Antibody substitutions against an Alphaproteobacteria toxin

The target is a toxin from Alphaproteobacteria: MAEYRLSERTRADLIDIYDFTESRFGKYQAEAYYAGLIRSFGLLADFPLIGQQVDELAAGYRRFRFQSHLIFYTVQPDHVEIRAILHGAQDIRPQLFD

The starting antibody Fv, numbered sequentially along each chain: VH: EVQLVESGGGLVQPGGSLRLSCAASGFTFSKYNMSWVRQAPGKGLEWVSLIAKSGYNKYYADSVKGRFTISRDNSKNTLYLQMNSLRAEDTAVYYCARDEKLDGKSAFGVWGQGTLVTVSS VL: DIQMTQSPSSLSASVGDRVTITCQASQDIDRTLNWYQQKPGKAPKLLIYDASKLHTGVPSRFSGSGSGTDFTFTISSLQPEDIATYYCQQDAAYTFTFGQGTKVEIK

Predicted starting complex, target first:
């Protein structure tokens, strides 16, 4: 079975996204959105190369869109590492990945 | 007592830089999203920037994107705003505000008294 | 970008009058609208959140209503201490916008 792992930053991103979604759209929508993000991690674990290469932002990184968010990840020998989840409206620059 | 105290305002030339600080006390700073809101003399309120409780996720009004950087140090209970390439239209009182989660809804429930930034040659 | 339009921009009323301020959003924001009071020389103060809920310590003469794009703020009986500018504010998406403000004065 393919495996994914979440970075410390990604765990914080999930909390931030849940808080914002709940504040704007309520608990039911926040739970549904969270579940969609988790399903996307599973998809990336099964198909590690499906995301777009974004080496210009950070070497070895790939990007996959889920609705309003971009999932950034790297492919490791035995798993994918989910590195960050950023809203598409953020000013996404290489310094975010240091 | 819950308190927010801004500092670092002053007079600066166009193109210059300033760093604002907001010292928080009386609450668990790391549990709250924080925001900067400004008000030009005689004008209304304008939201400037917000930073999530983690410090990772940052959002900006279009008028300041690329020039201002919000940051926080949760170990020092301090919010920052680095302002670069300042313009005359950035002249304002800058307020730090705590984003309240009231019944799951967002609102700015705690405000500092503000710090004045004047951008003039 | 969600624009917030307040009406009127200013008003004068007598003590005891009912005062109504409206706020219109450029798109449906459900109930994600807050009202603030700012007295001269002071920081803003949150009065109402989620369109109609009173923040702790706010007098019951203040109320809010509406959803979608049209919102109303009411002072049921204007008091001398209510001289202030009032702002609506939306927090939909990851950006926040304030209305331009409504200045309330006593005749």
């Amino acid at each position: 079975m393919a495996e994914y792992r979440l970075s410390e930053r990604t765990r914080a991103d999930l909390i931030d996204i849940y808080d914002f979604t709940e504040s704007r759209f309520g608990k039911y929508q926040a739970e549904a959105y969270y579940a969609g993000l988790i399903r996307s991690f599973g998809l990336l674990a099964d198909f590690p190369l499906i995301g777009q290469q974004v080496d210009e932002l950070a070497a070895g990184y790939r990007r996959f869109r889920f609705q309003s968010h971009l999932i950034f990840y790297t492919v490791q020998p035995d798993h994918v590492e989910i590195r960050a989840i950023l809203h598409g409206a953020q000013d996404i620059r290489p310094q975010l990945f240091d | 007592e819950v308190q927010l105290v801004e500092s670092g305002g002053g007079l600066v030339q166009p193109g210059g830089s300033l760093r604002l600080s907001c010292a928080a006390s009386g609450f668990t700073f790391s549990k709250y999203n924080m925001s900067w809101v400004r008000q030009a003399p005689g004008k209304g309120l304008e939201w400037v920037s917000l930073i999530a409780k983690s410090g990772y996720n940052k959002y900006y009004a279009d008028s300041v994107k690329g020039r201002f950087t919000i940051s926080r140090d949760n170990s020092k209970n301090t919010l920052y705003l680095q302002m670069n390439s300042l313009r005359a239209e950035d002249t304002a009182v800058y307020y730090c505000a705590r984003d309240e989660k009231l019944d799951g809804k967002s609102a700015f429930g705690v405000w500092g008294q503000g710090t004045l930034v004047t951008v003039s040659s | 970008d969600i624009q917030m339009t307040q009406s009127p921009s200013s008003l004068s009323a007598s003590v005891g009058d009912r005062v109504t301020i409206t706020c219109q959003a450029s798109q449906d924001i459900d109930r994600t609208l807050n009202w603030y009071q700012q007295k001269p020389g002071k920081a803003p103060k949150l009065l109402i959140y989620d369109a109609s809920k009173l923040h702790t310590g706010v007098p019951s003469r203040f109320s809010g209503s509406g959803s979608g794009t049209d919102f109303t703020f009411t002072i049921s009986s204007l008091q001398p201490e209510d001289i202030a500018t009032y702002y609506c504010q939306q927090d939909a998406a990851y950006t926040f916008t304030f209305g331009q403000g409504t200045k309330v004065e006593i005749k």

All structures and binding outcomes here are computed predictions, with no experimental measurements behind them.

What does heavy A52M + light D30L do to the starting design? Computed binding goes up, making this candidate the incumbent, the design on which further substitutions are made. Methionine keeps alanine's contact with target D16 and also reaches target F20, while light position 30 loses a faint contact with target R24. The light D91 backbone gains a hydrogen bond to that arginine. Covering the aromatic ring may help, but neither substitution is tested alone.

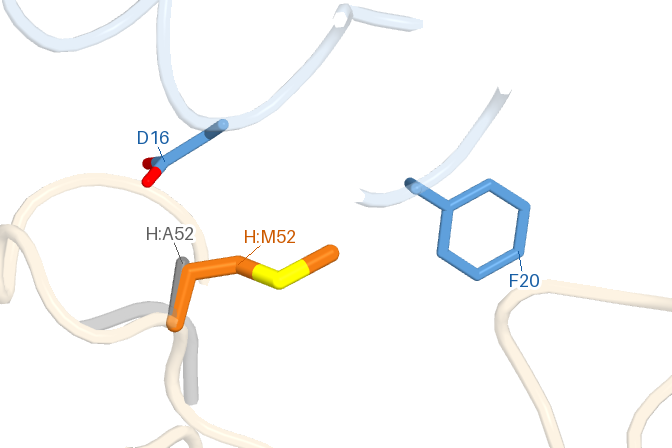
Heavy A52M beside target D16 and F20, with the old side chain gray, the new one orange and target residues blue. The close-ups each come from a single predicted structure, whose polar contacts are dashed; some don't hold up in repeat predictions, and the text doesn't count them.

How does heavy S106A + light T32V fare? The pair is expected to help, and both are kept. Alanine trades serine's hydrogen bond to target R24 for packing, while valine rests against target R24 and F25, where threonine only grazes the arginine. Light D91 gains a salt bridge to target R24, and light F96 meets target F20. Together these suggest a closer fit around the arginine.

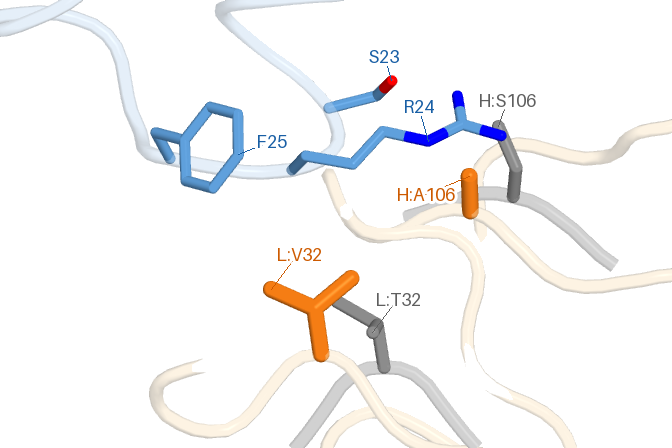
Heavy S106A + light T32V with target S23, R24 and F25.

What follows from heavy M52N? Computed binding falls sharply, so methionine stays. It lies against target D16 and F20, whereas the asparagine candidate cannot be placed reliably. A short polar side chain may suit the aromatic neighbor poorly, but there are no dependable contacts to check.

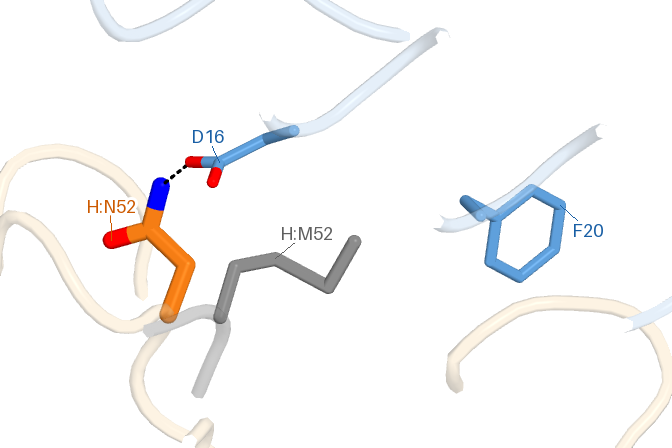
Heavy M52N with target D16 and F20.

What is the effect of light Y94F? It is expected to hurt, and tyrosine remains. Both rings contact target F20 and H87. The missing hydroxyl presumably matters, although the contacts do not show why.

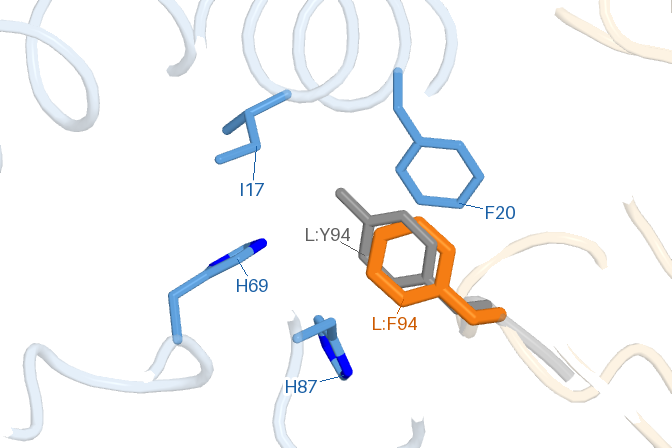
Light Y94F among target I17, F20, H69 and H87.

How does light D91A compare with the incumbent? Predicted binding is far weaker, and the candidate is dropped. The backbone hydrogen bond to target R24 survives, but the salt bridge disappears. Alanine probably leaves the arginine's charged tip short of a polar partner.

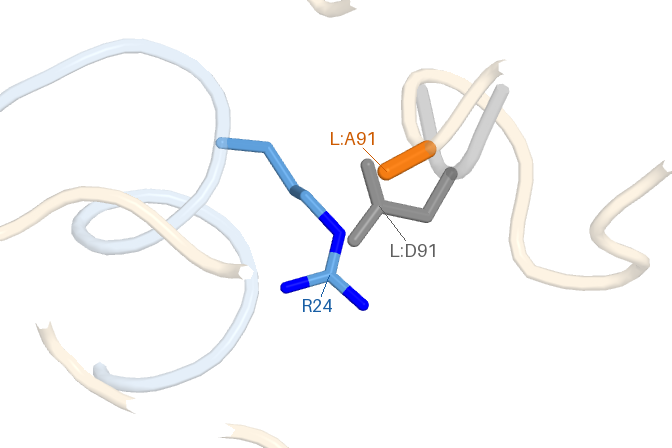
Light D91A beside target R24.

What happens with heavy D99E? Computed binding rises, and glutamate joins the incumbent. Either acid forms a salt bridge with target R24, so the kind of contact is unchanged. The extra methylene may let the charges meet at a better distance or angle.

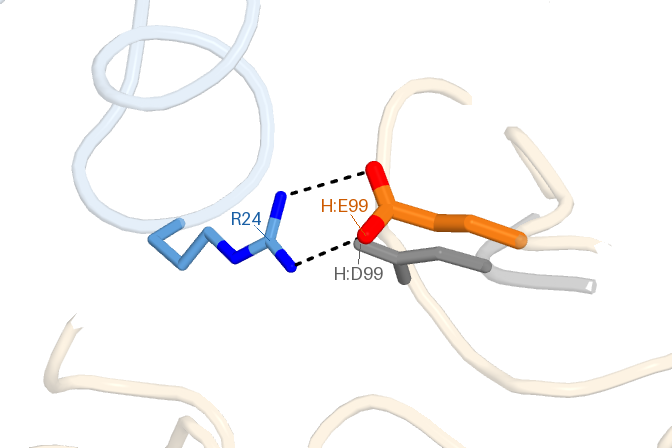
Heavy D99E beside target R24.

Where does heavy G104V lead? To a large drop in computed binding, so glycine is retained. Both residues only brush target E22 and S23, leaving the loss unexplained by contacts. The loop may need a backbone shape that glycine allows and branched valine resists.

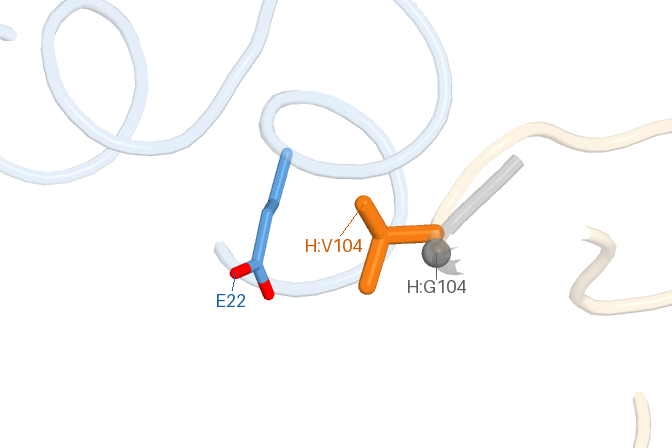
Heavy G104V near target E22.

What does heavy F108L do? It raises computed binding and is carried forward. Neither residue touches the target consistently, and light F96 loses its packing against target F20, so contacts do not account for the gain. An adjustment within the antibody is one possibility.

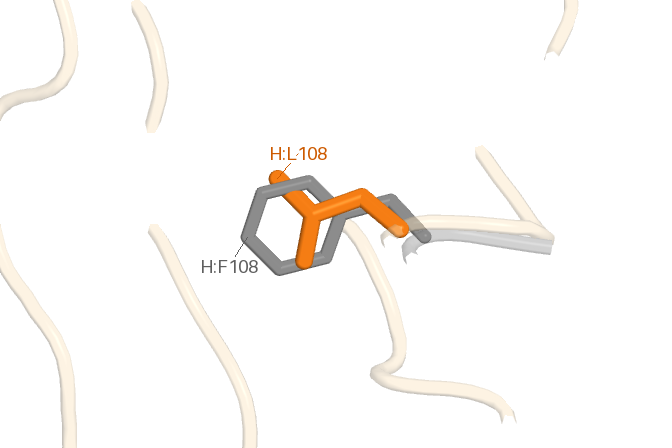
Heavy F108L, with no target residue near enough to draw.

How does heavy Y59L + heavy A106E turn out? It is expected to hurt badly, and neither is kept. Leucine still meets target H87 but loses tyrosine's packing and hydrogen bond with target Q90. Glutamate forms a salt bridge to target R24 and touches target S23, but lacks alanine's backbone hydrogen bond to that serine. New contacts elsewhere, including a salt bridge from heavy K53 to target D16, evidently fail to compensate. Either substitution could be responsible.

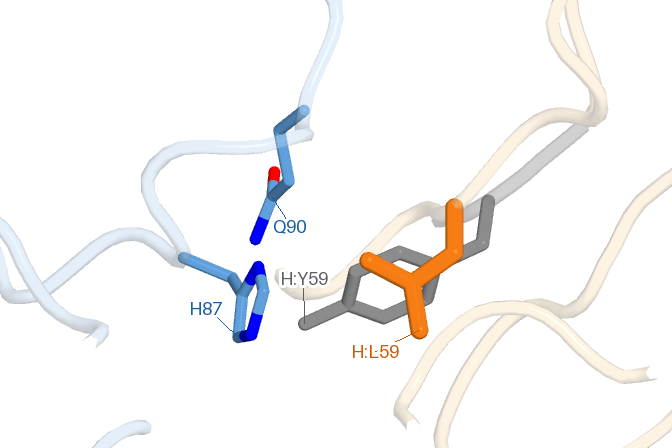
Heavy Y59L with target H87 and Q90.

What comes of heavy K101R + light F96W? Computed binding goes down, and the incumbent stands. Where lysine skims target D19 and S23, arginine forms a salt bridge to target E22 and leans on the serine. Tryptophan, like phenylalanine, scarcely reaches target F20 and R24. Light A92 also gains contact with target F25, so the contacts offer no clear cause for the decline.

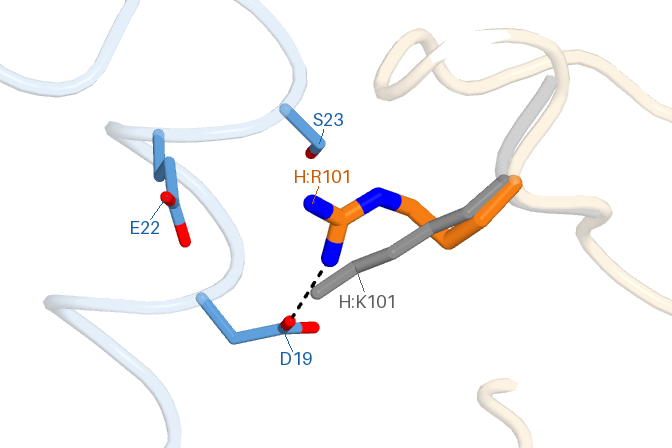
Heavy K101R with target D19, E22 and S23.

What about light Y94R + light F96L? This pair lowers predicted binding and is set aside. Arginine preserves tyrosine's contacts with target F20 and H87, while leucine loses phenylalanine's slight touch on target F20 and R24. Heavy N33 gains a hydrogen bond to target D19. Removing either ring might loosen the fit.

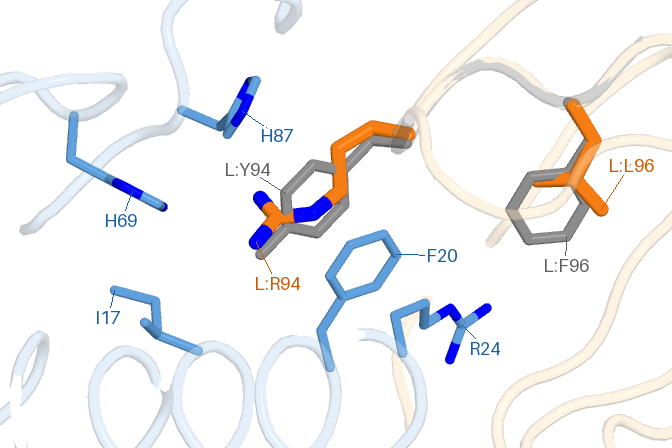
Light Y94R + light F96L among target I17, F20, R24, H69 and H87.

How does the design respond to heavy M52L + light D91N? Computed binding holds about level, and the incumbent is unchanged. Leucine contacts target D16 but not F20. Asparagine keeps the backbone hydrogen bond to target R24 without the salt bridge, and heavy A106 loses its packing there. Unless leucine masks a loss, a polar group of aspartate's size may matter more at light position 91 than charge itself.

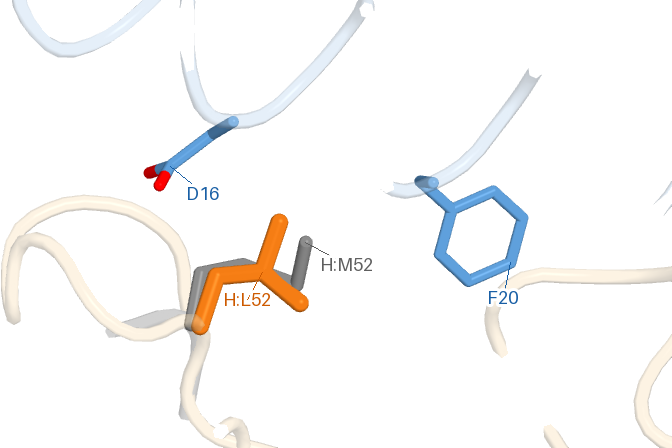
Heavy M52L with target D16 and F20.

What results from heavy Y56I + light Y94K? Predicted binding drops steeply, so both tyrosines stay. Isoleucine retains contact with target R9 but loses target A12. Lysine still meets target F20 and H87 and adds a hydrogen bond to target H69. Despite other new contacts, heavy Y59 loses its hydrogen bond to target Q90 and heavy A106 its packing against target R24, suggesting a wider shift in fit.

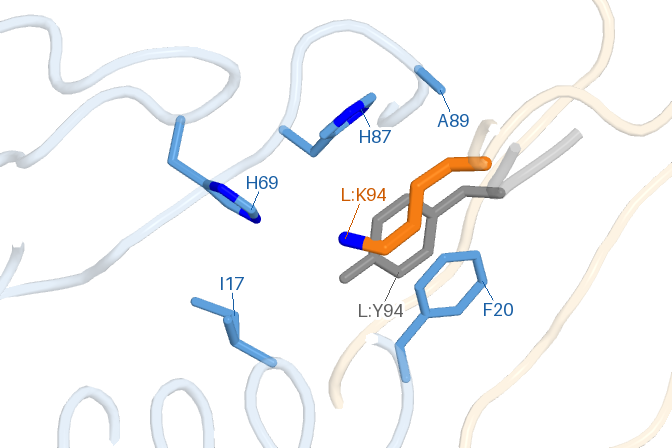
Light Y94K among target I17, F20, H69, H87 and A89.

How does heavy A106E + light F96E perform? A large loss of binding is predicted, and the pair is discarded. Heavy E106 again gains a salt bridge to target R24 while forfeiting the backbone bond to target S23. Light E96 loses phenylalanine's marginal contacts, and light V32 parts from target F25. More acids near heavy E99 and light D91 may overcrowd the site with negative charge.

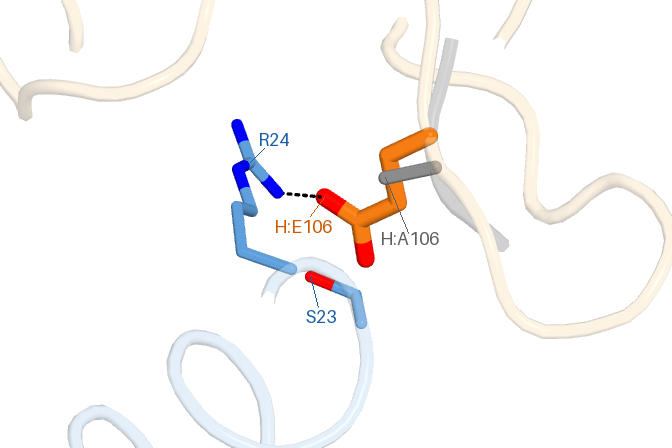
Heavy A106E with target S23 and R24.

What does light D91Y bring? Computed binding goes far down, leaving aspartate in place. Tyrosine keeps the backbone hydrogen bond to target R24 but replaces the salt bridge with packing. Heavy M52 loses contact with target F20, and heavy A106 with target R24, so the bulky ring may displace its neighbors.

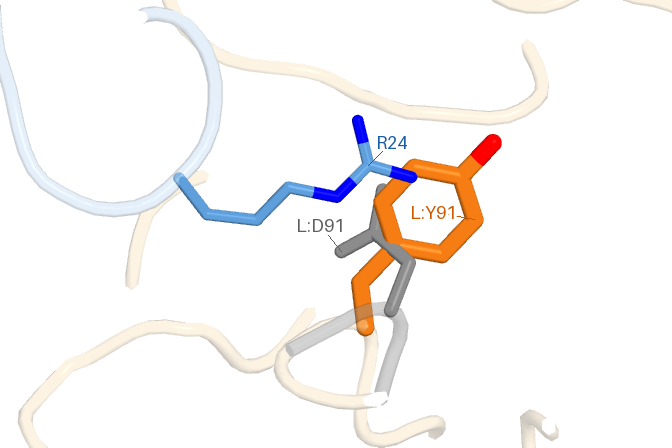
Light D91Y beside target R24.

Where does heavy S54K + light A92V leave the design? The combination is expected to hurt and is not adopted. Lysine exchanges serine's hydrogen bond to target D16 for contact with target A12. Valine meets target F25 more firmly than alanine does, but light V32 loses that ring, and heavy A106 loses its hold on target S23 and R24. The new contacts seem to cost more useful ones.

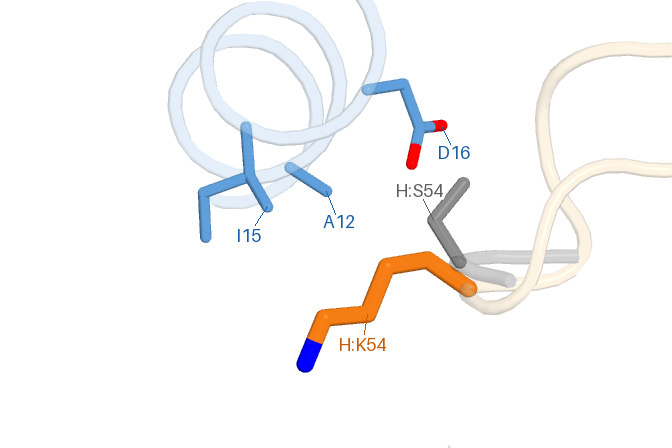
Heavy S54K with target A12, I15 and D16.

The best design overall carries heavy A52M + heavy D99E + heavy S106A + heavy F108L + light D30L + light T32V. Its computed binding is far above the starting design's, and its interface is confidently predicted.

Its sequence is: VH: EVQLVESGGGLVQPGGSLRLSCAASGFTFSKYNMSWVRQAPGKGLEWVSLIMKSGYNKYYADSVKGRFTISRDNSKNTLYLQMNSLRAEDTAVYYCAREEKLDGKAALGVWGQGTLVTVSS VL: DIQMTQSPSSLSASVGDRVTITCQASQDILRVLNWYQQKPGKAPKLLIYDASKLHTGVPSRFSGSGSGTDFTFTISSLQPEDIATYYCQQDAAYTFTFGQGTKVEIK

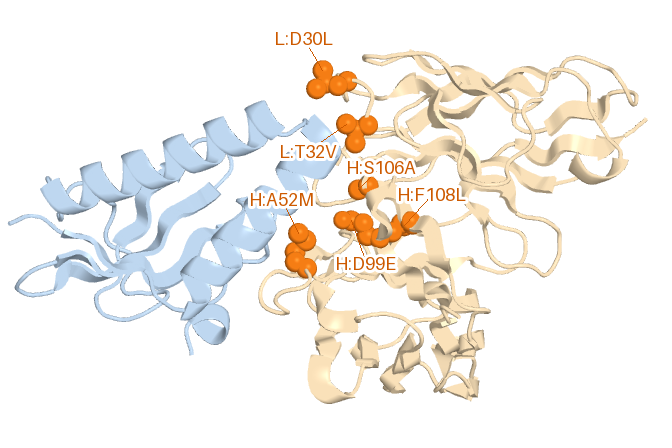
The whole final complex, with the target pale blue, the antibody pale orange and side chains that differ from the start as orange spheres.

The predictions favor a binder that surrounds target R24 with both polar and nonpolar partners. Heavy E99 and light D91 supply salt bridges, while compact heavy A106 and light V32 fit alongside. The target's aromatic rings call for hydrophobic cover: light L30 and V32 at target F25, and heavy M52 and light Y94 at target F20. Leucine is preferred to phenylalanine at heavy position 108, apparently indirectly.

The favored design also keeps hydrogen bonds from heavy S54 and N57 to target D16, a salt bridge from heavy K53 to target D19, and the rings of heavy Y56 against target R9 and A12 and heavy Y59 against target H87 and Q90. The predictions argue against asparagine at heavy 52, valine at heavy 104, alanine or tyrosine at light 91, and phenylalanine at light 94. Glutamate at heavy 106 and basic residues at light 94 also look unfavorable, though they appear only in pairs. An added salt bridge is no guarantee of better computed binding.